Nanobody substitutions against a NIPSNAP protein

The nanobody covered a patch of a NIPSNAP protein from Pseudomonadota where a helix runs through a loop into a strand, with hydrophobic side chains lying among charged ones. Every structure and outcome here was computed by prediction, and none was measured.

Target sequence: MYVERCTYHCLPDRLPALLDRFRNDTLRLFEKHDFRPLGFFVTEFGQNRPELVYLLAWDSLDQRMAAWQAFRADPEWTVARKKSEEDGFLVDAMSNDILIPTDFSPIR

Starting nanobody, numbered sequentially: QVQLVESGGGLVQPGRSLRLSCAASGYFFIILRMAWYRQAPGKQRELVASILISGKTNYADSVKGRFTISRDNGKNTVYLQMNSLKPEDTAVYYCNVRRLRYWGQGTQVTVSS

Co-folded model of the target and the binder:
């Protein structure tokens, strides 16, 4: 199993709008495209506030690639992203890392 | 392997209520959508209600206003409160915790006088 750590480095004061996009659109589209989230977090303390961090589980990197490609190509996503950014961009940058669980991790 | 355990079915008179439960186990990821389906003898399985982790719900027209779906995200458990039951609600009820084909054994609901 692979774990993808996704980090949205959010612009100042835009975190509520980013979370609303997740509540209203992104979570449904993740279900539509068979994403498997492990958790969604905001940074409470840290130099990179505000930011949203979430973890996704993948069986393979090919599965990951296909799922993200389908998600990005979905017209419902394009509409949702455009609507959420009518008043300006939400994120400064995105980063993602591919992790492998340790043998002592309950998630493996 | 995802495992599903439905419970709470039974024999009840018309107009009475039942509460179904479905617990999902054998996984560590968030279940984004949980749903109830039902299958009456000789009929195809049909969606009854679904709920997203956000709380957004959908209902079949035949159960709107009588049935309420809810979930406990901390326990990955979905519930179906069935009020004002009718003989037409008689079926085996199945939960589904993903759009993929994970089905439990179901729980029988029989509504008869």
């Amino acid at each position: 199993m692979y774990v993808e750590r996704c980090t949205y480095h959010c612009l100042p004061d835009r975190l509520p709008a980013l979370l609303d996009r997740f509540r209203n659109d992104t979570l449904r589209l993740f279900e539509k495209h068979d994403f498997r989230p492990l958790g969604f977090f905001v940074t409470e303390f840290g130099q990179n506030r505000p930011e949203l961090v979430y973890l996704l589980a993948w069986d393979s990197l090919d599965q990951r690639m296909a799922a993200w490609q389908a998600f990005r190509a979905d017209p419902e996503w394009t509409v949702a992203r455009k609507k959420s950014e009518e008043d300006g961009f939400l994120v400064d940058a995105m980063s993602n890392d591919i992790l492998i669980p340790t043998d002592f991790s309950p998630i493996r | 392997q995802v495992q599903l355990v439905e419970s709470g079915g039974g024999l009840v008179q018309p107009g009475r209520s039942l509460r179904l439960s479905c617990a999902a186990s054998g996984y560590f990821f968030i279940i984004l959508r949980m749903a109830w389906y039902r299958q009456a003898p000789g009929k195809q399985r049909e969606l009854v209600a679904s709920i997203l982790i956000s709380g957004k719900t959908n209902y079949a027209d035949s159960v709107k206003g009588r049935f309420t779906i809810s979930r406990d995200n901390g326990k990955n458990t979905v519930y179906l409160q069935m009020n004002s039951l009718k003989p037409e609600d008689t079926a085996v009820y199945y939960c589904n915790v993903r759009r993929l084909r994970y089905w439990g054994q179901g729980t029988q609901v029989t509504v008869s006088s």

Initially, the binder's CDR1 made most of the contacts. Its Ile30 formed a backbone hydrogen bond with target Pro37, while its Leu32 lay against target Phe30, Glu31 and Pro37. Each mutant was built on the best design so far, the incumbent, and compared with it.

With phenylalanine 29 to arginine, leucine 52 to aspartate and leucine 100 to asparagine in place, the binder was predicted to underperform the starting design. No reliable pose emerged. Binder Phe29 in CDR1 had rested on target Arg36, so an arginine there may have been repelled. However, CDR2's Leu52 had also packed against target Arg28, leaving the cause open.

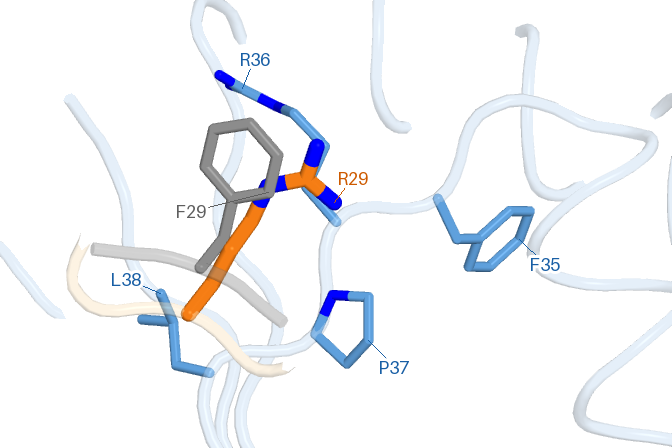
Phenylalanine 29 to arginine near target Arg36, with the old side chain gray, the new one orange and target residues blue. The close-ups each come from a single predicted structure, whose polar contacts are dashed; the text counts only contacts that most of the models share.

For phenylalanine 28 to tryptophan and phenylalanine 29 to proline, the call was that predicted binding stayed flat. Binder position 28 lost its contact with target Ile107, and Pro29 lay against target Leu38 instead of Arg36. CDR3's Arg98 picked up target Arg36 and a salt bridge to Asp34, perhaps compensating. The starting design stayed.

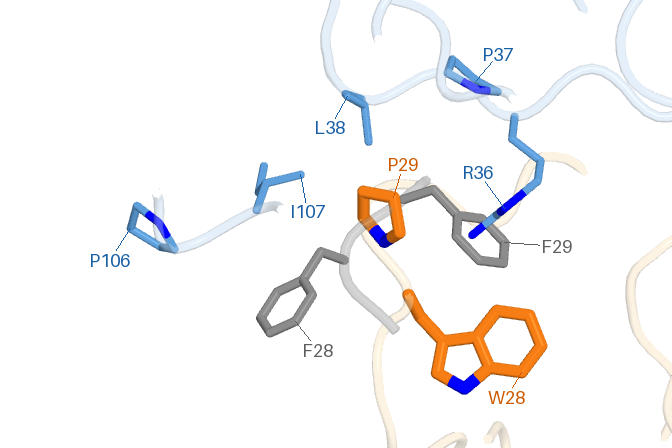
Phenylalanine 28 to tryptophan and phenylalanine 29 to proline, with target Arg36, Leu38 and Ile107.

When the binder underwent phenylalanine 29 to tyrosine and isoleucine 30 to valine, its complex was predicted to form more readily. Tyrosine keeps the ring and adds a hydroxyl, and Tyr29 hydrogen-bonded to target Arg36 while extending its packing to Leu38 and Ala57. The smaller Val30 kept the backbone bond and the packing on target Pro37, Leu38 and Phe40. Binder Ser54 also bonded to the backbone of target Arg23, and binder Arg98 engaged target Asp34 and Arg36. Both substitutions were carried forward, without either earning sole credit.

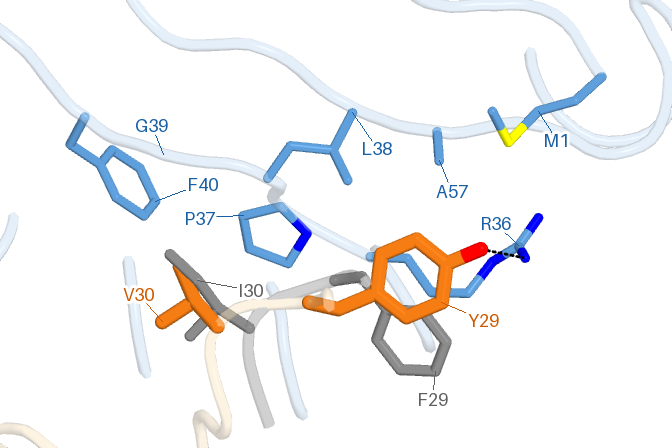
Phenylalanine 29 to tyrosine and isoleucine 30 to valine, with target Arg36 through Phe40 and Ala57.

The mutant with leucine 32 to alanine, serine 54 to glycine and arginine 99 to lysine showed a large drop in predicted affinity. It could not be placed reliably. Binder Leu32 had covered target Leu27, Phe30, Glu31 and Pro37, a surface alanine is probably too short to fill. Binder Ser54 and Arg99 had bonded to the target backbone at Arg23 and Lys32, so they may also have mattered.

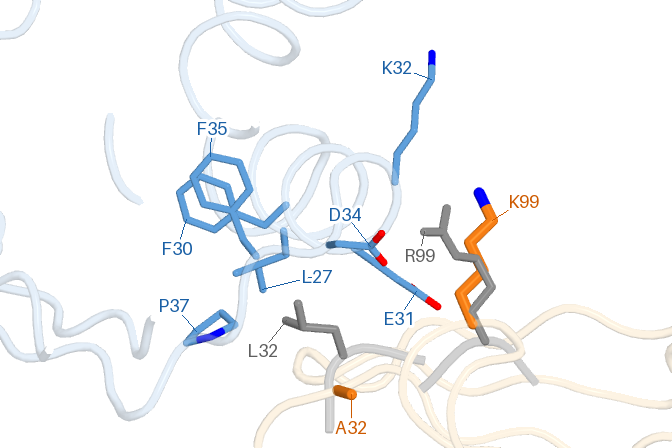
Leucine 32 to alanine and arginine 99 to lysine, with target Leu27, Phe30, Glu31 and Lys32.

Carrying phenylalanine 28 to alanine, valine 30 to isoleucine and isoleucine 53 to leucine, the binder fell behind the incumbent in the prediction. Ala28 gave up target Ile107 and only grazed Leu38, while Ile30 reproduced valine's contacts. CDR2's Leu53 packed more fully on target Leu27, and binder Arg101 gained a salt bridge to target Asp34. These mixed changes did not clearly explain the decline.

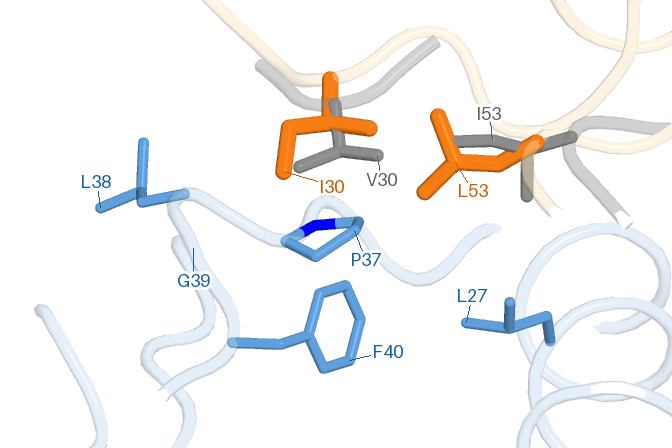
Valine 30 to isoleucine and isoleucine 53 to leucine, with target Leu27, Pro37 and Phe40.

The call for tyrosine 29 to phenylalanine and leucine 32 to valine was that predicted binding went sharply down. No trustworthy pose remained. The binder lost both the hydroxyl facing target Arg36 and some reach toward target Leu27 and Phe30. Since the starting design had docked with Phe29, the shorter Val32 was the likelier culprit.

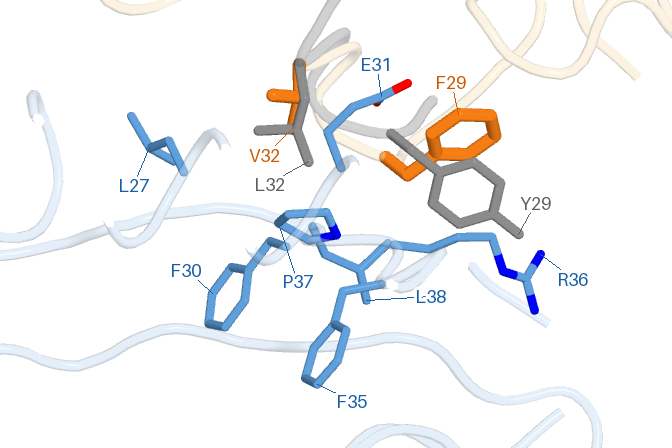
Tyrosine 29 to phenylalanine and leucine 32 to valine, with target Leu27, Phe30 and Arg36.

After tyrosine 29 to tryptophan, the complex was expected to form about as readily. Trp29 still lay against target Arg36 but lost the hydrogen bond and the contacts with Leu38 and Ala57, and binder Val30 left target Phe40. Possibly offsetting this, binder Phe28 reached target Met1 and Leu38, and binder Arg101 paired with target Asp34. Tyrosine stayed, though its hydrogen bond appeared dispensable.

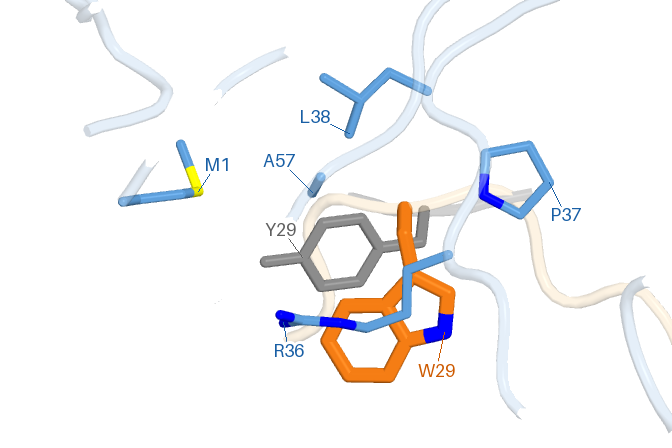
Tyrosine 29 to tryptophan, with target Met1, Arg36, Leu38 and Ala57.

The leucine 32 to tryptophan and arginine 33 to asparagine mutant's computed affinity decreased greatly. Its position on the target was uncertain. The bulky indole may not have fitted where leucine sat between the target's helix and Pro37, while asparagine shortened a side chain that had lain along target Glu31.

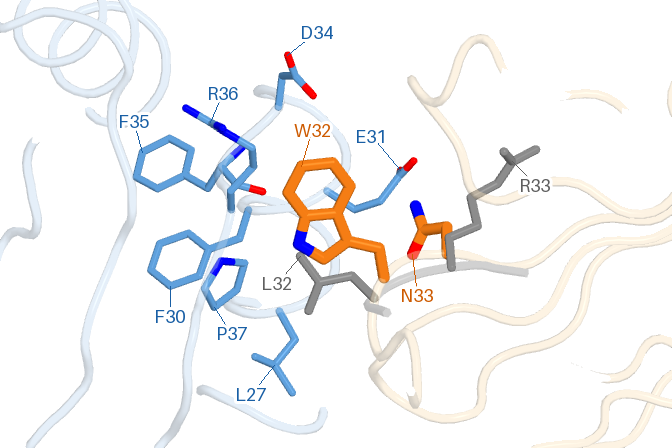
Leucine 32 to tryptophan and arginine 33 to asparagine, overlaid on the earlier pose near target Phe30, Glu31 and Pro37.

With valine 30 to tryptophan, arginine 33 to phenylalanine and arginine 98 to phenylalanine, the binder was predicted to underperform the incumbent by far. No dependable pose was found. Tryptophan could have crowded the backbone pairing with target Pro37, and Phe98 could not replace arginine's salt bridge to target Asp34. The effect of Phe33, facing target Glu31, could not be separated.

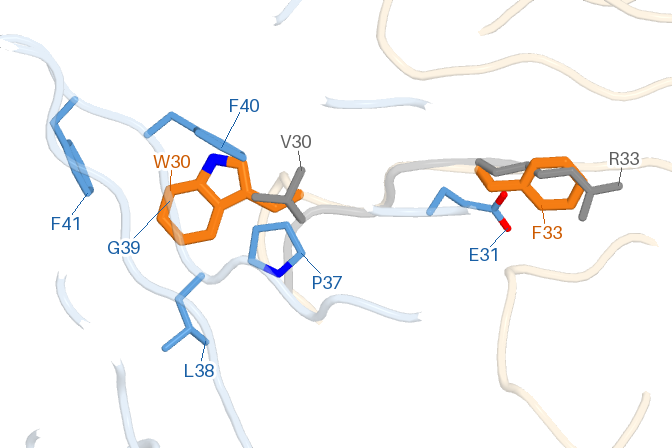
Valine 30 to tryptophan and arginine 33 to phenylalanine, overlaid on the earlier pose near target Glu31, Pro37 and Phe40.

For phenylalanine 28 to isoleucine, isoleucine 53 to glutamate and serine 54 to arginine, computed binding was far down. The mutant had no convincing placement. Binder position 53 had brushed target Leu27, an awkward neighbor for a carboxylate, and Arg54 put a positive charge where serine had met target Arg23. Either could have hurt, as could losing the binder's ring against target Ile107.

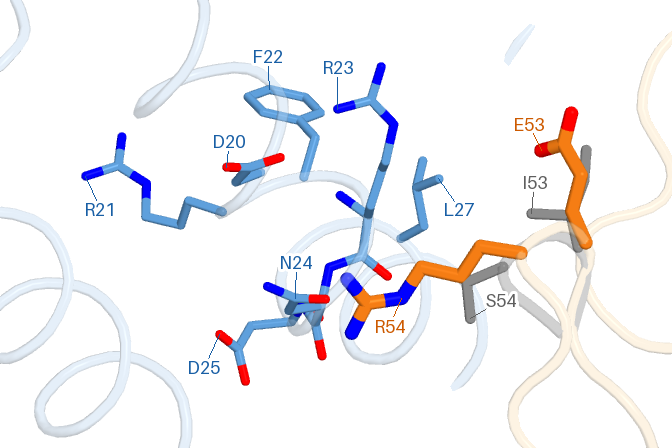
Isoleucine 53 to glutamate and serine 54 to arginine, overlaid on the earlier pose near target Arg23, Asn24 and Leu27.

Once the binder underwent lysine 56 to isoleucine, its complex was predicted to form more readily. This CDR2 lysine had sat near the like charge of target Arg28, whereas isoleucine packed against target Asn24. The substitution stood alone, so the gain was its own, plausibly through relieved repulsion and added packing. This mutant became the incumbent.

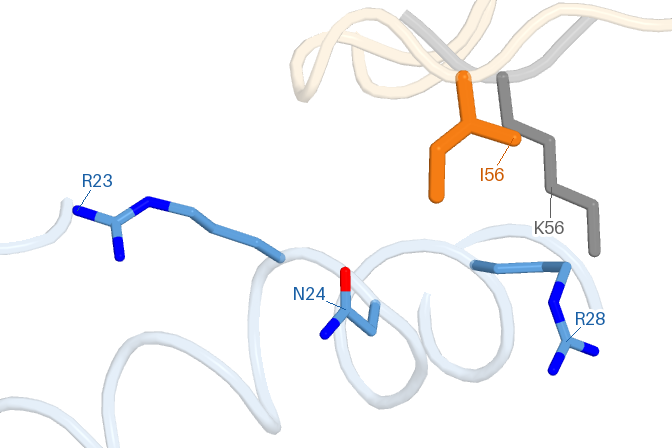
Lysine 56 to isoleucine, with target Arg23, Asn24 and Arg28.

The serine 54 to arginine and arginine 98 to asparagine mutant's predicted affinity fell steeply. Arg54 kept the bond to target Arg23's backbone and added one to Asn24, but brought two positive charges together. Asn98 lost target Asp34 and Arg36. The binder also lost its Tyr29 hydrogen bond and Ile56 packing. New contacts, including a salt bridge from binder Arg33 to target Glu31, apparently could not compensate.

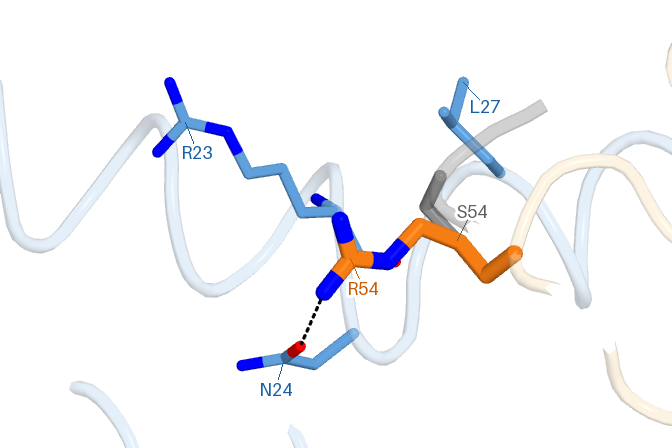
Serine 54 to arginine, with target Arg23, Asn24 and Leu27.

With tyrosine 29 to asparagine in place, the modelled binder trailed the incumbent. Asn29 only skimmed target Arg36, Pro37, Leu38 and Ala57, and lost the hydrogen bond, although binder Phe28 gained target Pro106. Given tryptophan's earlier result, the loss of packing probably mattered more than the loss of the bond.

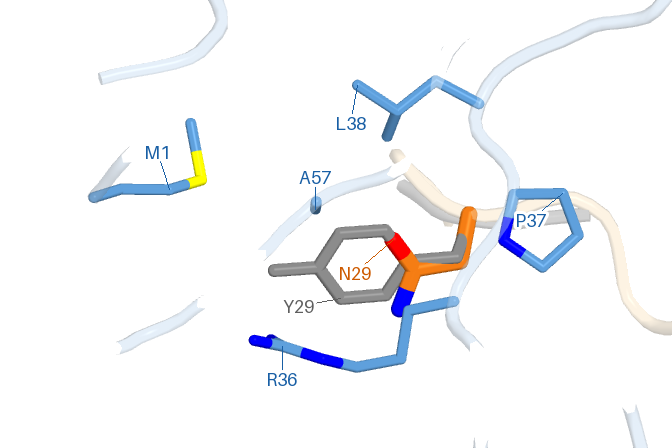
Tyrosine 29 to asparagine, with target Arg36, Pro37, Leu38 and Ala57.

The call for tyrosine 29 to lysine, leucine 32 to serine and serine 54 to arginine was a large fall in predicted binding. No credible pose survived. Judging from the incumbent, the substitutions put positive charges beside target Arg36 and Arg23 and a small polar group against the hydrophobic patch around target Phe30. Any of them could have contributed.

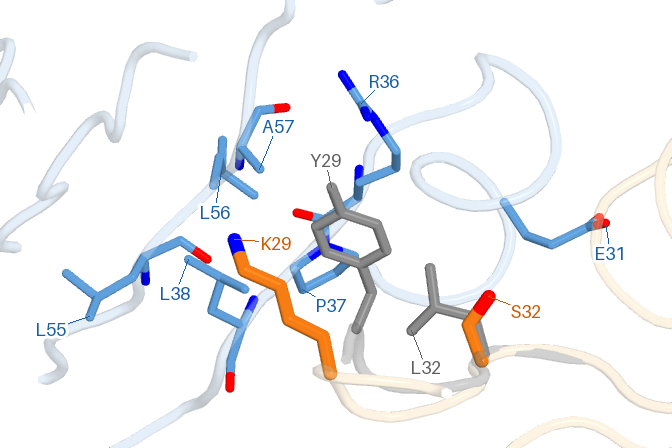
Tyrosine 29 to lysine and leucine 32 to serine, overlaid on the earlier pose near target Glu31, Arg36 and Pro37.

With leucine 32 to isoleucine and leucine 52 to tyrosine, the complex was expected to form more readily. Ile32 still covered target Leu27, Phe30, Glu31 and Pro37, and Tyr52 still lay against target Arg28. The unchanged partners did not explain the gain, though isoleucine offers the same volume in a different shape, and an aromatic ring can stack against arginine. Both substitutions were kept.

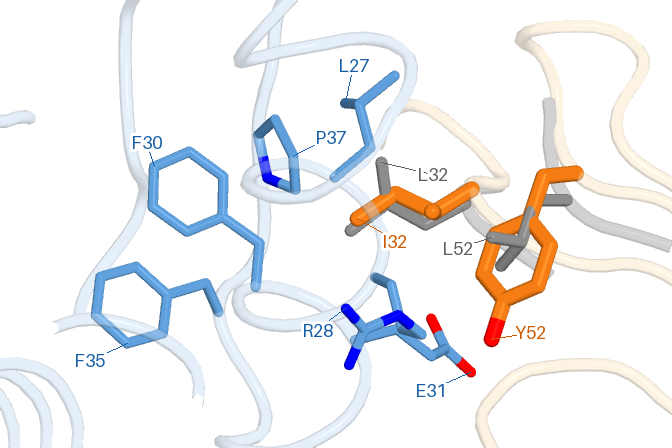
Leucine 32 to isoleucine and leucine 52 to tyrosine, with target Leu27, Arg28, Phe30 and Pro37.

The valine 30 to isoleucine and isoleucine 32 to leucine mutant's modelled affinity decreased. Both CDR1 positions kept their partners, Ile30 added target Gly39, and binder Tyr52 added target Glu31. Extra contacts therefore did not guarantee improvement, and side-chain shape at one or both positions may have counted for more.

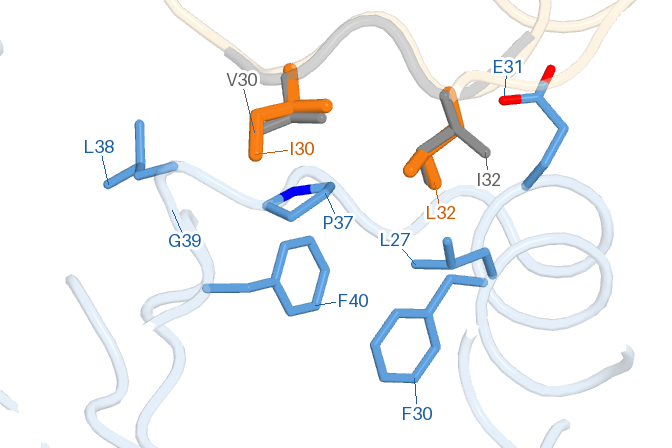
Valine 30 to isoleucine and isoleucine 32 to leucine, with target Leu27, Phe30, Pro37 and Gly39.

With phenylalanine 28 to proline, arginine 33 to tyrosine and arginine 101 to lysine in place, the binder was predicted to outperform the incumbent. Pro28 grazed target Leu38 as phenylalanine had, and Tyr33 kept the packing on target Glu31. Lys101 gave up the salt bridge to target Asp34, while binder Arg98 added one to Glu31 and left Arg36. The hydrogen bonds from binder Tyr29 to target Arg36 and from binder Arg99 to target Lys32 disappeared. The contacts gave no clear explanation, and all three substitutions were kept.

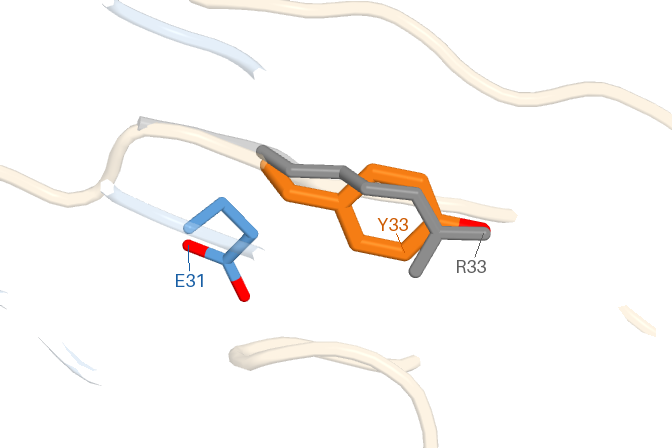
Arginine 33 to tyrosine, with target Glu31.

That mutant was the best overall, with a confidently modelled interface and far better predicted binding than the start.

Final nanobody: QVQLVESGGGLVQPGRSLRLSCAASGYPYVIIYMAWYRQAPGKQRELVASIYISGITNYADSVKGRFTISRDNGKNTVYLQMNSLKPEDTAVYYCNVRRLKYWGQGTQVTVSS

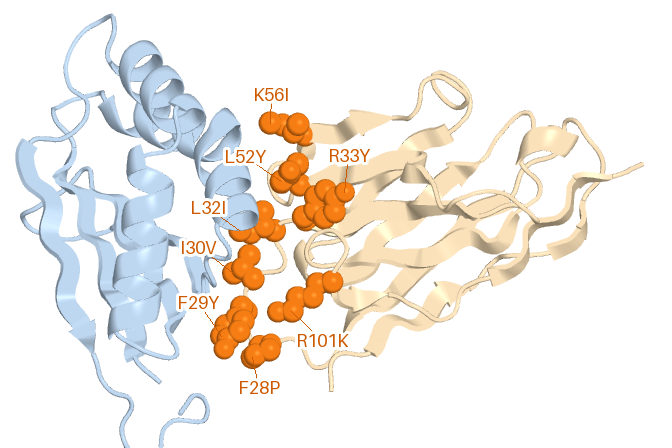
The final complex, with the target pale blue, the binder pale orange and side chains that differ from the start as orange spheres.

The predictions favored a binder centered on CDR1: a broad ring such as Tyr29 against target Arg36, Leu38 and Ala57, a compact Val30 pairing with target Pro37's backbone, and a medium-sized hydrophobic Ile32 over target Leu27, Phe30, Glu31 and Pro37. Around that core they favored an uncharged CDR2 face, with Tyr52 on target Arg28, Ser54 at target Arg23, and isoleucine over lysine at 56. On the acidic side, binder Tyr33 lay against target Glu31, and binder Arg98 paired with target Glu31 and Asp34.

They argued against asparagine at binder position 29 and, less directly because substitutions came in groups, against much bulk at 30, smaller or much larger side chains at 32, removing Arg98, and positive charges at 29 or 54 facing the target's arginines.